Mutating a minibinder against a DUF4440 domain-containing protein

This site posed the problem of covering a broad surface rich in methionines and aromatic rings while accommodating the acidic side chains and exposed backbone scattered among them. The target was a bacterial DUF4440 domain-containing protein, and the binder had 76 residues. All structures and outcomes here were computed, and none was measured in an assay.

Target sequence: MKKLLMVLLMLFITSSALYSQDDSDLKTKFNAMNKEFAQLMMADDFHGMIKWYADDIISMPSYQPMLRGIDELKKADEMHKQSGVKTTAFTLETTDVIDAGSYAIEIGTYTITMQIPGMDMPWTDNGKYMNVWESQDDGSYKMKVDTWNTDNNPWADMNKEEDHEKPVEKLETEDKK

Starting binder: MYPSFSLEVIRQVLRKGDVDEEDREVIETILRLSEFFSSSDDEDDKELFRSLLRIVMEEYPDSELVQSVARYYLAM

This is the structural model for those sequences.
């Protein structure tokens, strides 16, 4: 009785340890992967980034339809490449990890800078993201779901147009009757 | 994660005030056309949109920003 109970407790403890992974180790792993990903992004190297994606990736960017699968990501990369826009700085920082066994949920922040053809000043932004990573048999991870959104209101200048129009343009229009 | 040139970025560029007013109007028109045609799976509508984008590129050959936005949507 006592020996069997001790064996069962040891098996339970061992099993718990095998299925538990410290989220600080995953945070370090994802931060390292993010540095490589950012370099590939700035090099416009979509083919180098494919290894990070599950074949059935679900990507959820703001203000656009959901992208499903590698072929739709490749289309989005082609659109970006054809625009001539270059990403000249890109930083990702993992802030939180939830270890869910076969999946790990990564939450973080980003900053990005783009050089846009015809613009003198680079465009910059910052925001947050969530990635769902699927664990592979070899201990690697592939991104199964991603989403991100800006911290900045893309409509903020709508108030500028209203303020600019009220006092001057209305008076000039009425005077020219 | 693939934060790239997108409608969101284009909107922010237009709102910052560094854009020539004619270019701004042309790009706003491209965005409205994109929204209109985004609801259609009809290949004839997609080709119509592409044809309109090519006309815009022919009419504004010297605007790098107009060319950039038009090429972006032409690859859609």
């Amino acid at each position: 009785m006592k020996k069997l109970l001790m064996v069962l407790l040891m098996l339970f403890i061992t099993s718990s340890a095998l299925y538990s992974q410290d989220d600080s180790d995953l945070k370090t792993k994802f931060n390292a992967m993010n540095k490589e990903f950012a370099q590939l992004m700035m090099a416009d190297d979509f083919h180098g980034m494919i290894k990070w994606y599950a074949d059935d990736i679900i990507s959820m960017p703001s203000y656009q339809p959901m992208l499903r699968g590698i072929d739709e990501l490749k289309k989005a990369d082609e659109m970006h490449k054809q625009s001539g826009v270059k990403t000249t700085a890109f930083t990702l920082e993992t802030t939180d990890v939830i270890d869910a066994g076969s999946y790990a949920i990564e939450i973080g922040t980003y900053t990005i800078t783009m050089q846009i053809p015809g613009m003198d000043m680079p465009w910059t932004d910052n925001g947050k993201y969530m990635n769902v990573w699927e664990s592979q048999d070899d201990g690697s991870y592939k991104m199964k779901v991603d989403t991100w959104n800006t911290d900045n209101n893309p409509w903020a200048d709508m108030n500028k147009e209203e303020d600019h129009e009220k006092p001057v343009e209305k008076l000039e229009t009425e005077d020219k009757k | 994660m693939y934060p790239s040139f997108s409608l969101e970025v284009i909107r922010q560029v237009l709102r910052k005030g560094d854009v020539d007013e004619e270019d701004r109007e042309v790009i706003e028109t491209i965005l409205r056309l994109s929204e209109f045609f985004s609801s259609s799976d009809d290949e004839d509508d997609k080709e119509l949109f592409r044809s309109l984008l090519r006309i815009v590129m022919e009419e504004y050959p010297d605007s790098e920003l107009v060319q950039s936005v038009a090429r972006y949507y032409l690859a859609m």

Each mutant was compared with the parent sequence, meaning the best design up to that point. Mutations always refer to the binder.

S6N changed a loop serine that only grazed target Q64. The predicted consequence was preserved binding, and the parent stayed. Asparagine made equally little contact, which suggested that this small polar swap had little to gain or lose.

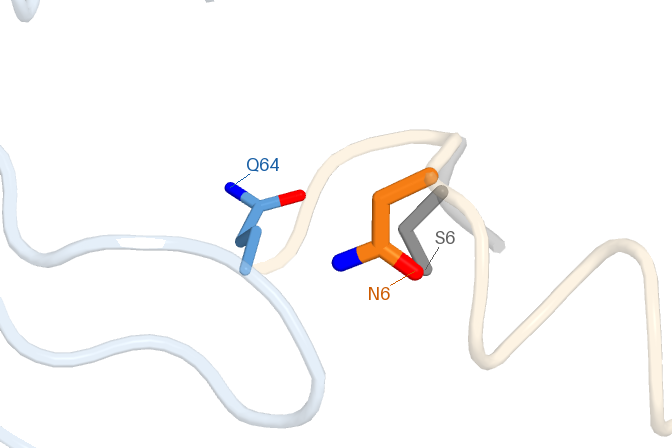
S6N near target Q64, with the old side chain gray, the new one orange and target residues blue. Each close-up shows one of several predicted models, with close polar atoms joined by dashes; a bond that most other predictions lack is treated as absent in the text.

V13W replaced a first-helix valine lying against target M119 and W123. Of the two, the parent was predicted to bind far better. Tryptophan reached target I116 and M119 but lost W123, and binder P3 lost target W148. The large ring probably did not fit the space valine had filled.

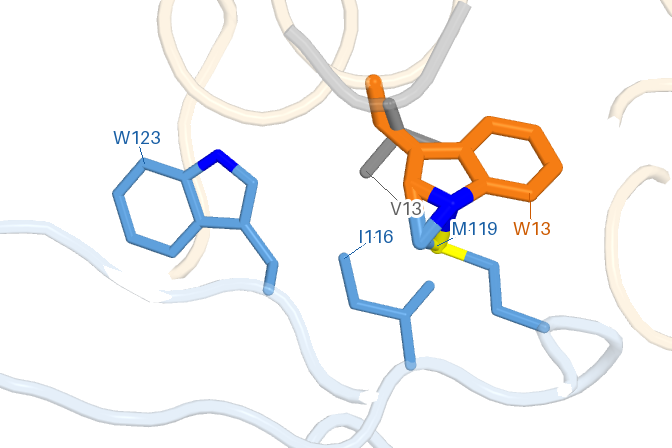
V13W with target I116, M119 and W123.

F5Q+L7F+Y72N altered three contact residues. Binder F5 had packed against target S83, V85 and I116, with a backbone hydrogen bond to H80. Binder L7 had touched target Y63, and binder Y72 had covered target M79, H80 and S83. The predicted verdict was strongly unfavorable. No reliable bound arrangement emerged, perhaps because two aromatic contacts went at once.

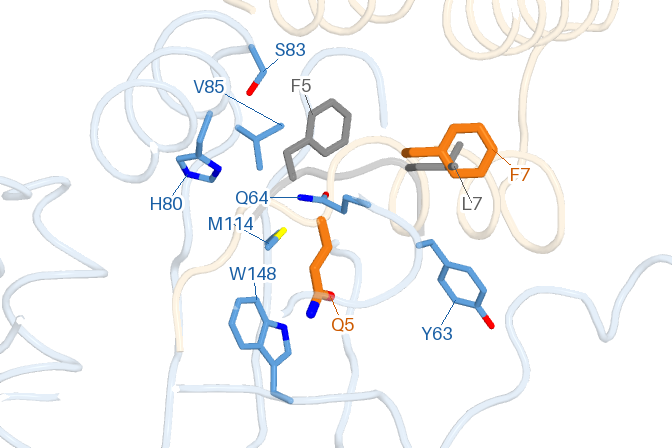
F5Q and L7F laid onto the parent's pose, with target residues including Y63, H80, S83 and V85.

L65F enlarged a fourth-helix leucine resting on target M119. Predicted affinity did not depart from the parent's, so the mutation was not kept. Phenylalanine added target I116, and binder Y2 gained target F46, but the extra contact brought no evident benefit.

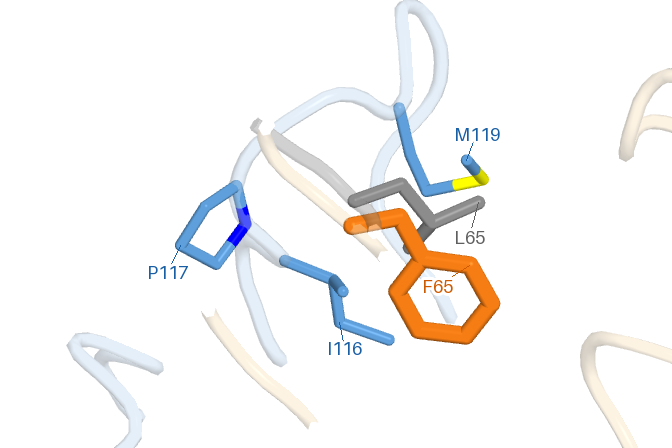
L65F with target I116, P117 and M119.

Y2L+E8V+G17M combined two loop changes with one in the first helix. Binder Y2 had contacted target M41, M49 and D77, hydrogen bonding to the last. Binder E8 had touched target Y63 and T150 near the like-charged D125, while binder G17 had no stable partner. The mutations left the predicted hold tighter, and this mutant became the parent.

Leucine sat against target M41, F46 and M49, valine kept Y63, and methionine reached M119, M121 and W123. Binder V13 traded target M119 for I116, while binder P3 and L65 lost some packing. Relief of charge repulsion and the new methionine contacts were both plausible causes, but neither was tested alone.

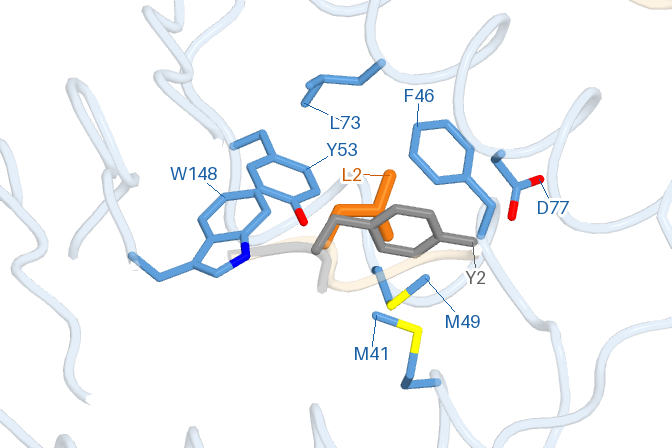
Y2L with target residues including M41, F46, M49 and D77.

M1Y+R71I+Y72Q came next. Binder M1 had nestled among target F90, Y110, Y129 and W148, with a backbone hydrogen bond to D146. Binder R71 had brushed target Q82, and binder Y72 had packed on target M79 and S83. Against the parent, this mutant was predicted to bind much more weakly.

Tyrosine kept the hydrogen bond but exchanged target Y110 and Y129 for M41 and I112. Isoleucine contacted Q82, while glutamine scarcely reached M79. Binder residues 2 through 4 also lost contacts, so either a disturbed N-terminus or the missing ring at 72 could have been responsible.

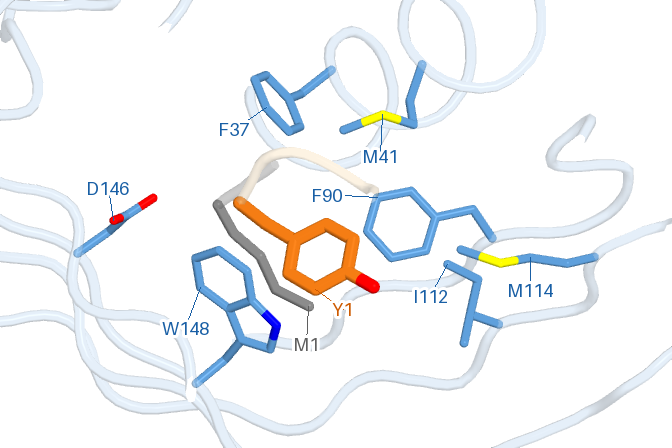
M1Y with target residues including M41, F90, I112, D146 and W148.

In R15E+K16R+A75Q, the original binder R15 had hydrogen bonded to the backbone of target P154, W155 and A156. Binder K16 had lacked a steady contact, and binder A75 had touched target M79 and Q82. The predicted consequence was greatly weakened binding. Glutamate lost those bonds and sat near target D157, a likely repulsion. The new arginine's contact with target N152 and glutamine's hydrogen bond to Q82 did not rescue the combination.

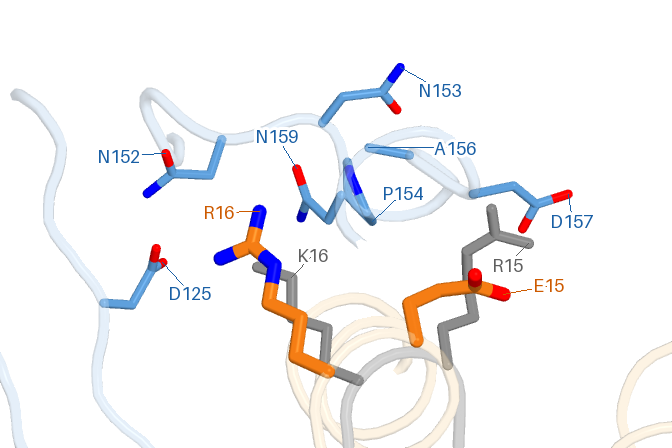
R15E and K16R with target residues including N152, P154, A156 and D157.

F5G removed the loop side chain lying against target S83, V85 and I116. Between parent and mutant, the parent was by far the better predicted binder. The mutant had no dependable pose. This single change pointed to F5 as an anchor, although glycine's flexibility may have compounded the lost packing.

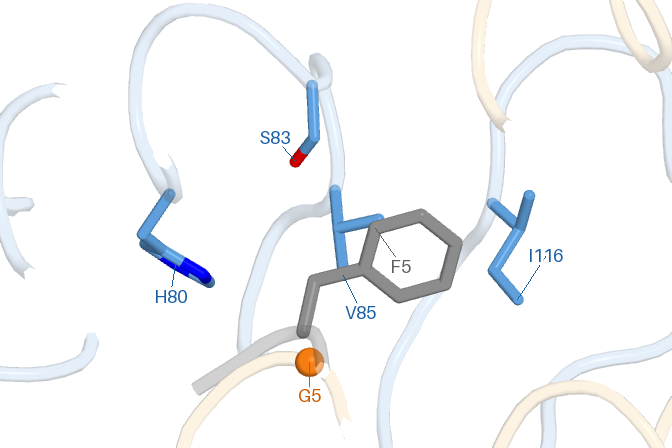
F5G with target H80, S83, V85 and I116.

V8S+L65I+R71K changed a valine touching target Y63, a leucine skimming the target loop from I116 to M119, and an arginine barely reaching target Q82. The computed verdict was strongly unfavorable. Serine kept Y63, the other two stayed marginal, and binder M1 lost target Y129. These modest shifts did not readily explain so large a drop.

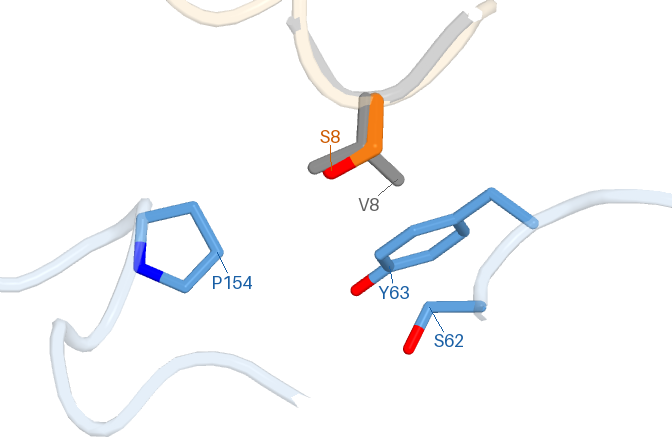
V8S with target S62, Y63 and P154.

F5M+R11D+A75V replaced the ring beside target V85, an arginine lying on target W155, and the alanine facing target M79 and Q82. Predicted affinity declined steeply from the parent's. Methionine retained only V85 and lost the backbone bond to H80, aspartate found no steady partner, and valine kept only M79. Methionine may have been a poor substitute for the ring, though the charge reversal could also have contributed.

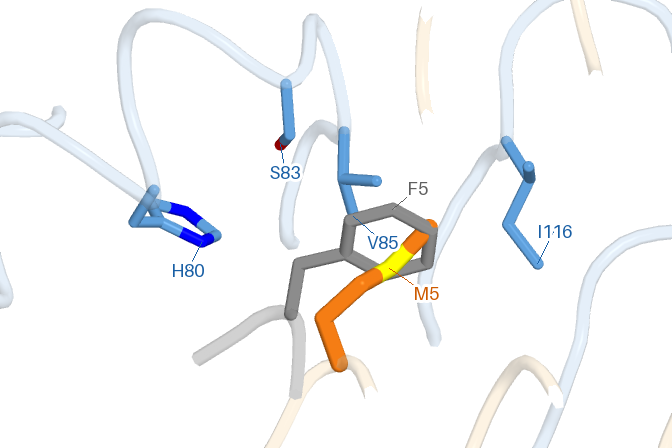
F5M with target H80, S83, V85 and I116.

M1I+R71T+A75H changed the methionine in the target's aromatic cluster and two helix residues near target Q82. It left the modelled hold far looser. Yet isoleucine kept methionine's partners and added target L92, threonine touched Q82, and histidine hydrogen bonded to it. Position 75 lost target M79 and binder E64 lost its bond to the backbone of target G118, but the contacts identified no clear cause.

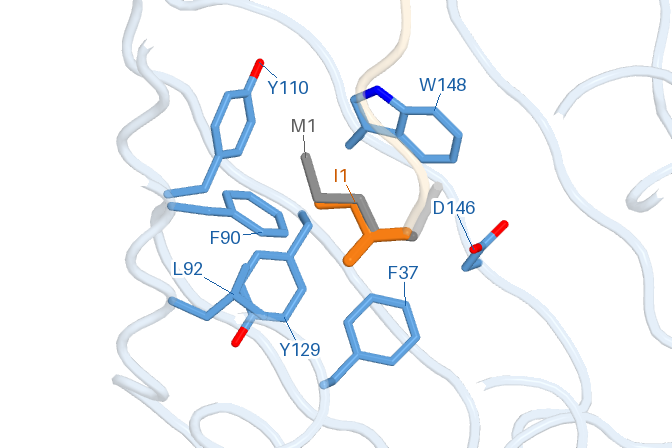
M1I with target residues including F90, L92, Y110, Y129 and W148.

L2Q put a polar side chain where leucine had touched target M41, F46 and M49. Mutant and parent were predicted to bind about equally, and leucine stayed. Glutamine kept only M41, suggesting that leucine's wider packing contributed little.

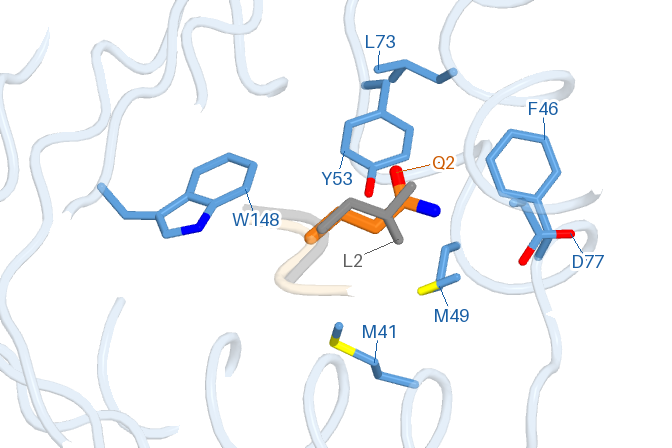
L2Q with target residues including M41, F46 and M49.

P3E+R15F+A75P replaced a proline against target M41, F90 and I112, the arginine bonded to the target's P154 to A156 backbone, and the alanine by target M79 and Q82. The predicted consequence was much weaker binding. The pose shifted, leaving glutamate against target D77, phenylalanine on M158, and proline on E78, M79 and Q82. An acid in a nonpolar pocket, lost hydrogen bonds and a proline in a helix were all possible liabilities.

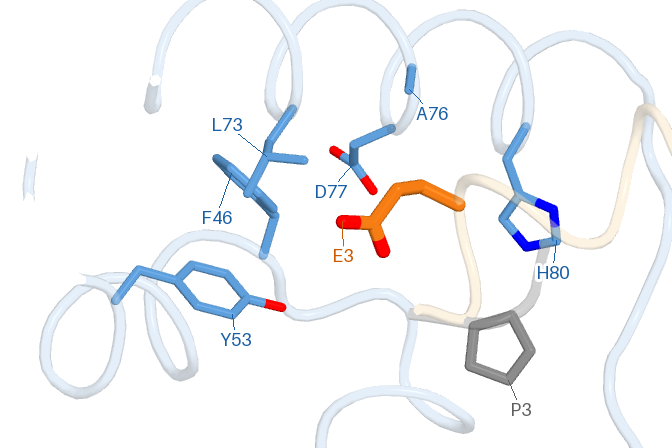
P3E, with the parent laid onto the new pose and target residues including F46, D77 and H80.

P3F+S68A+A75V changed the same proline and alanine, along with a serine that touched target P117 and hydrogen bonded to the backbone of target S83. Neither mutant nor parent was the better predicted binder, so the parent stayed. Phenylalanine contacted target F90, Y110, I112 and W148, and binder M1 moved toward target Y53, L92 and N131. Valine kept the old contacts, while alanine lost the hydrogen bond. Gains and losses may have cancelled.

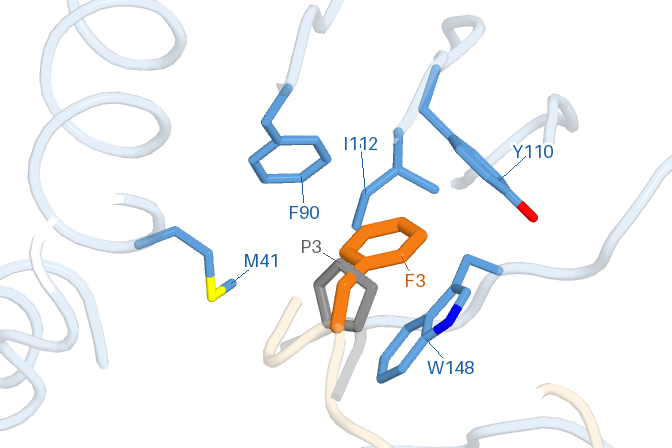
P3F with target M41, F90, Y110, I112 and W148.

P3I replaced only the proline beside target M41, F90 and I112. The predicted verdict was favorable, and this mutant became the parent. Isoleucine packed against target F90, Y110, I112 and W148, while binder M1 gave up F90 and packed on D146. The branched side chain probably filled this hydrophobic pocket better than proline. Phenylalanine had reached the same residues, but its accompanying mutations prevented a direct comparison.

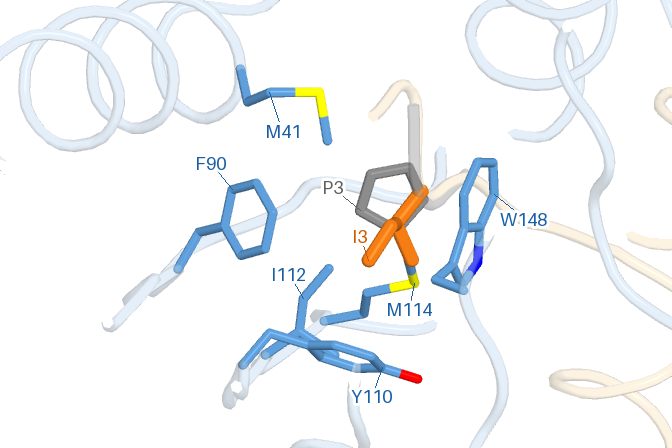
P3I with target residues including F90, Y110, I112 and W148.

The best design overall carried Y2L+P3I+E8V+G17M and was predicted, with a confidently modelled interface, to bind far better than the starting sequence.

Final binder: MLISFSLVVIRQVLRKMDVDEEDREVIETILRLSEFFSSSDDEDDKELFRSLLRIVMEEYPDSELVQSVARYYLAM

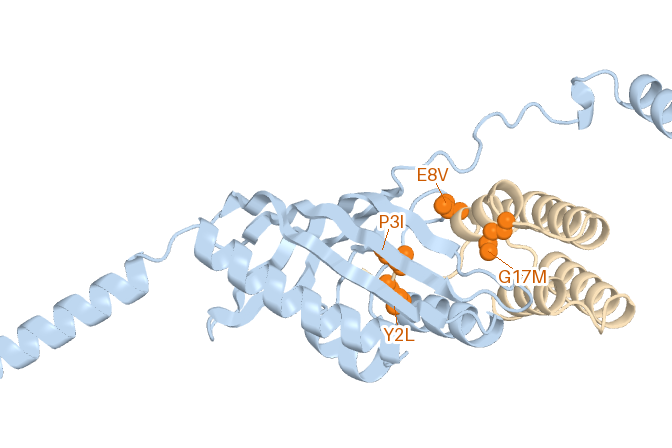
The final complex, with the target pale blue, the binder pale orange and the mutated side chains as orange spheres.

For this target, the predictions favored a hydrophobic binder N-terminus, with isoleucine at 3 against target F90, Y110, I112 and W148, and phenylalanine at 5 against target S83, V85 and I116. They also favored compact valine at 13 beside target W123. Binder positions 2, 6 and 65 each tolerated the single substitution tried there on its own.

Support came only from combined mutations for valine at binder position 8, methionine at 17 over target M119, M121 and W123, and keeping binder M1, R11, R15 and Y72. The predictions argued against removing the ring at 5 or placing tryptophan at 13, and more tentatively against acids at binder positions 3, 8, 11 and 15.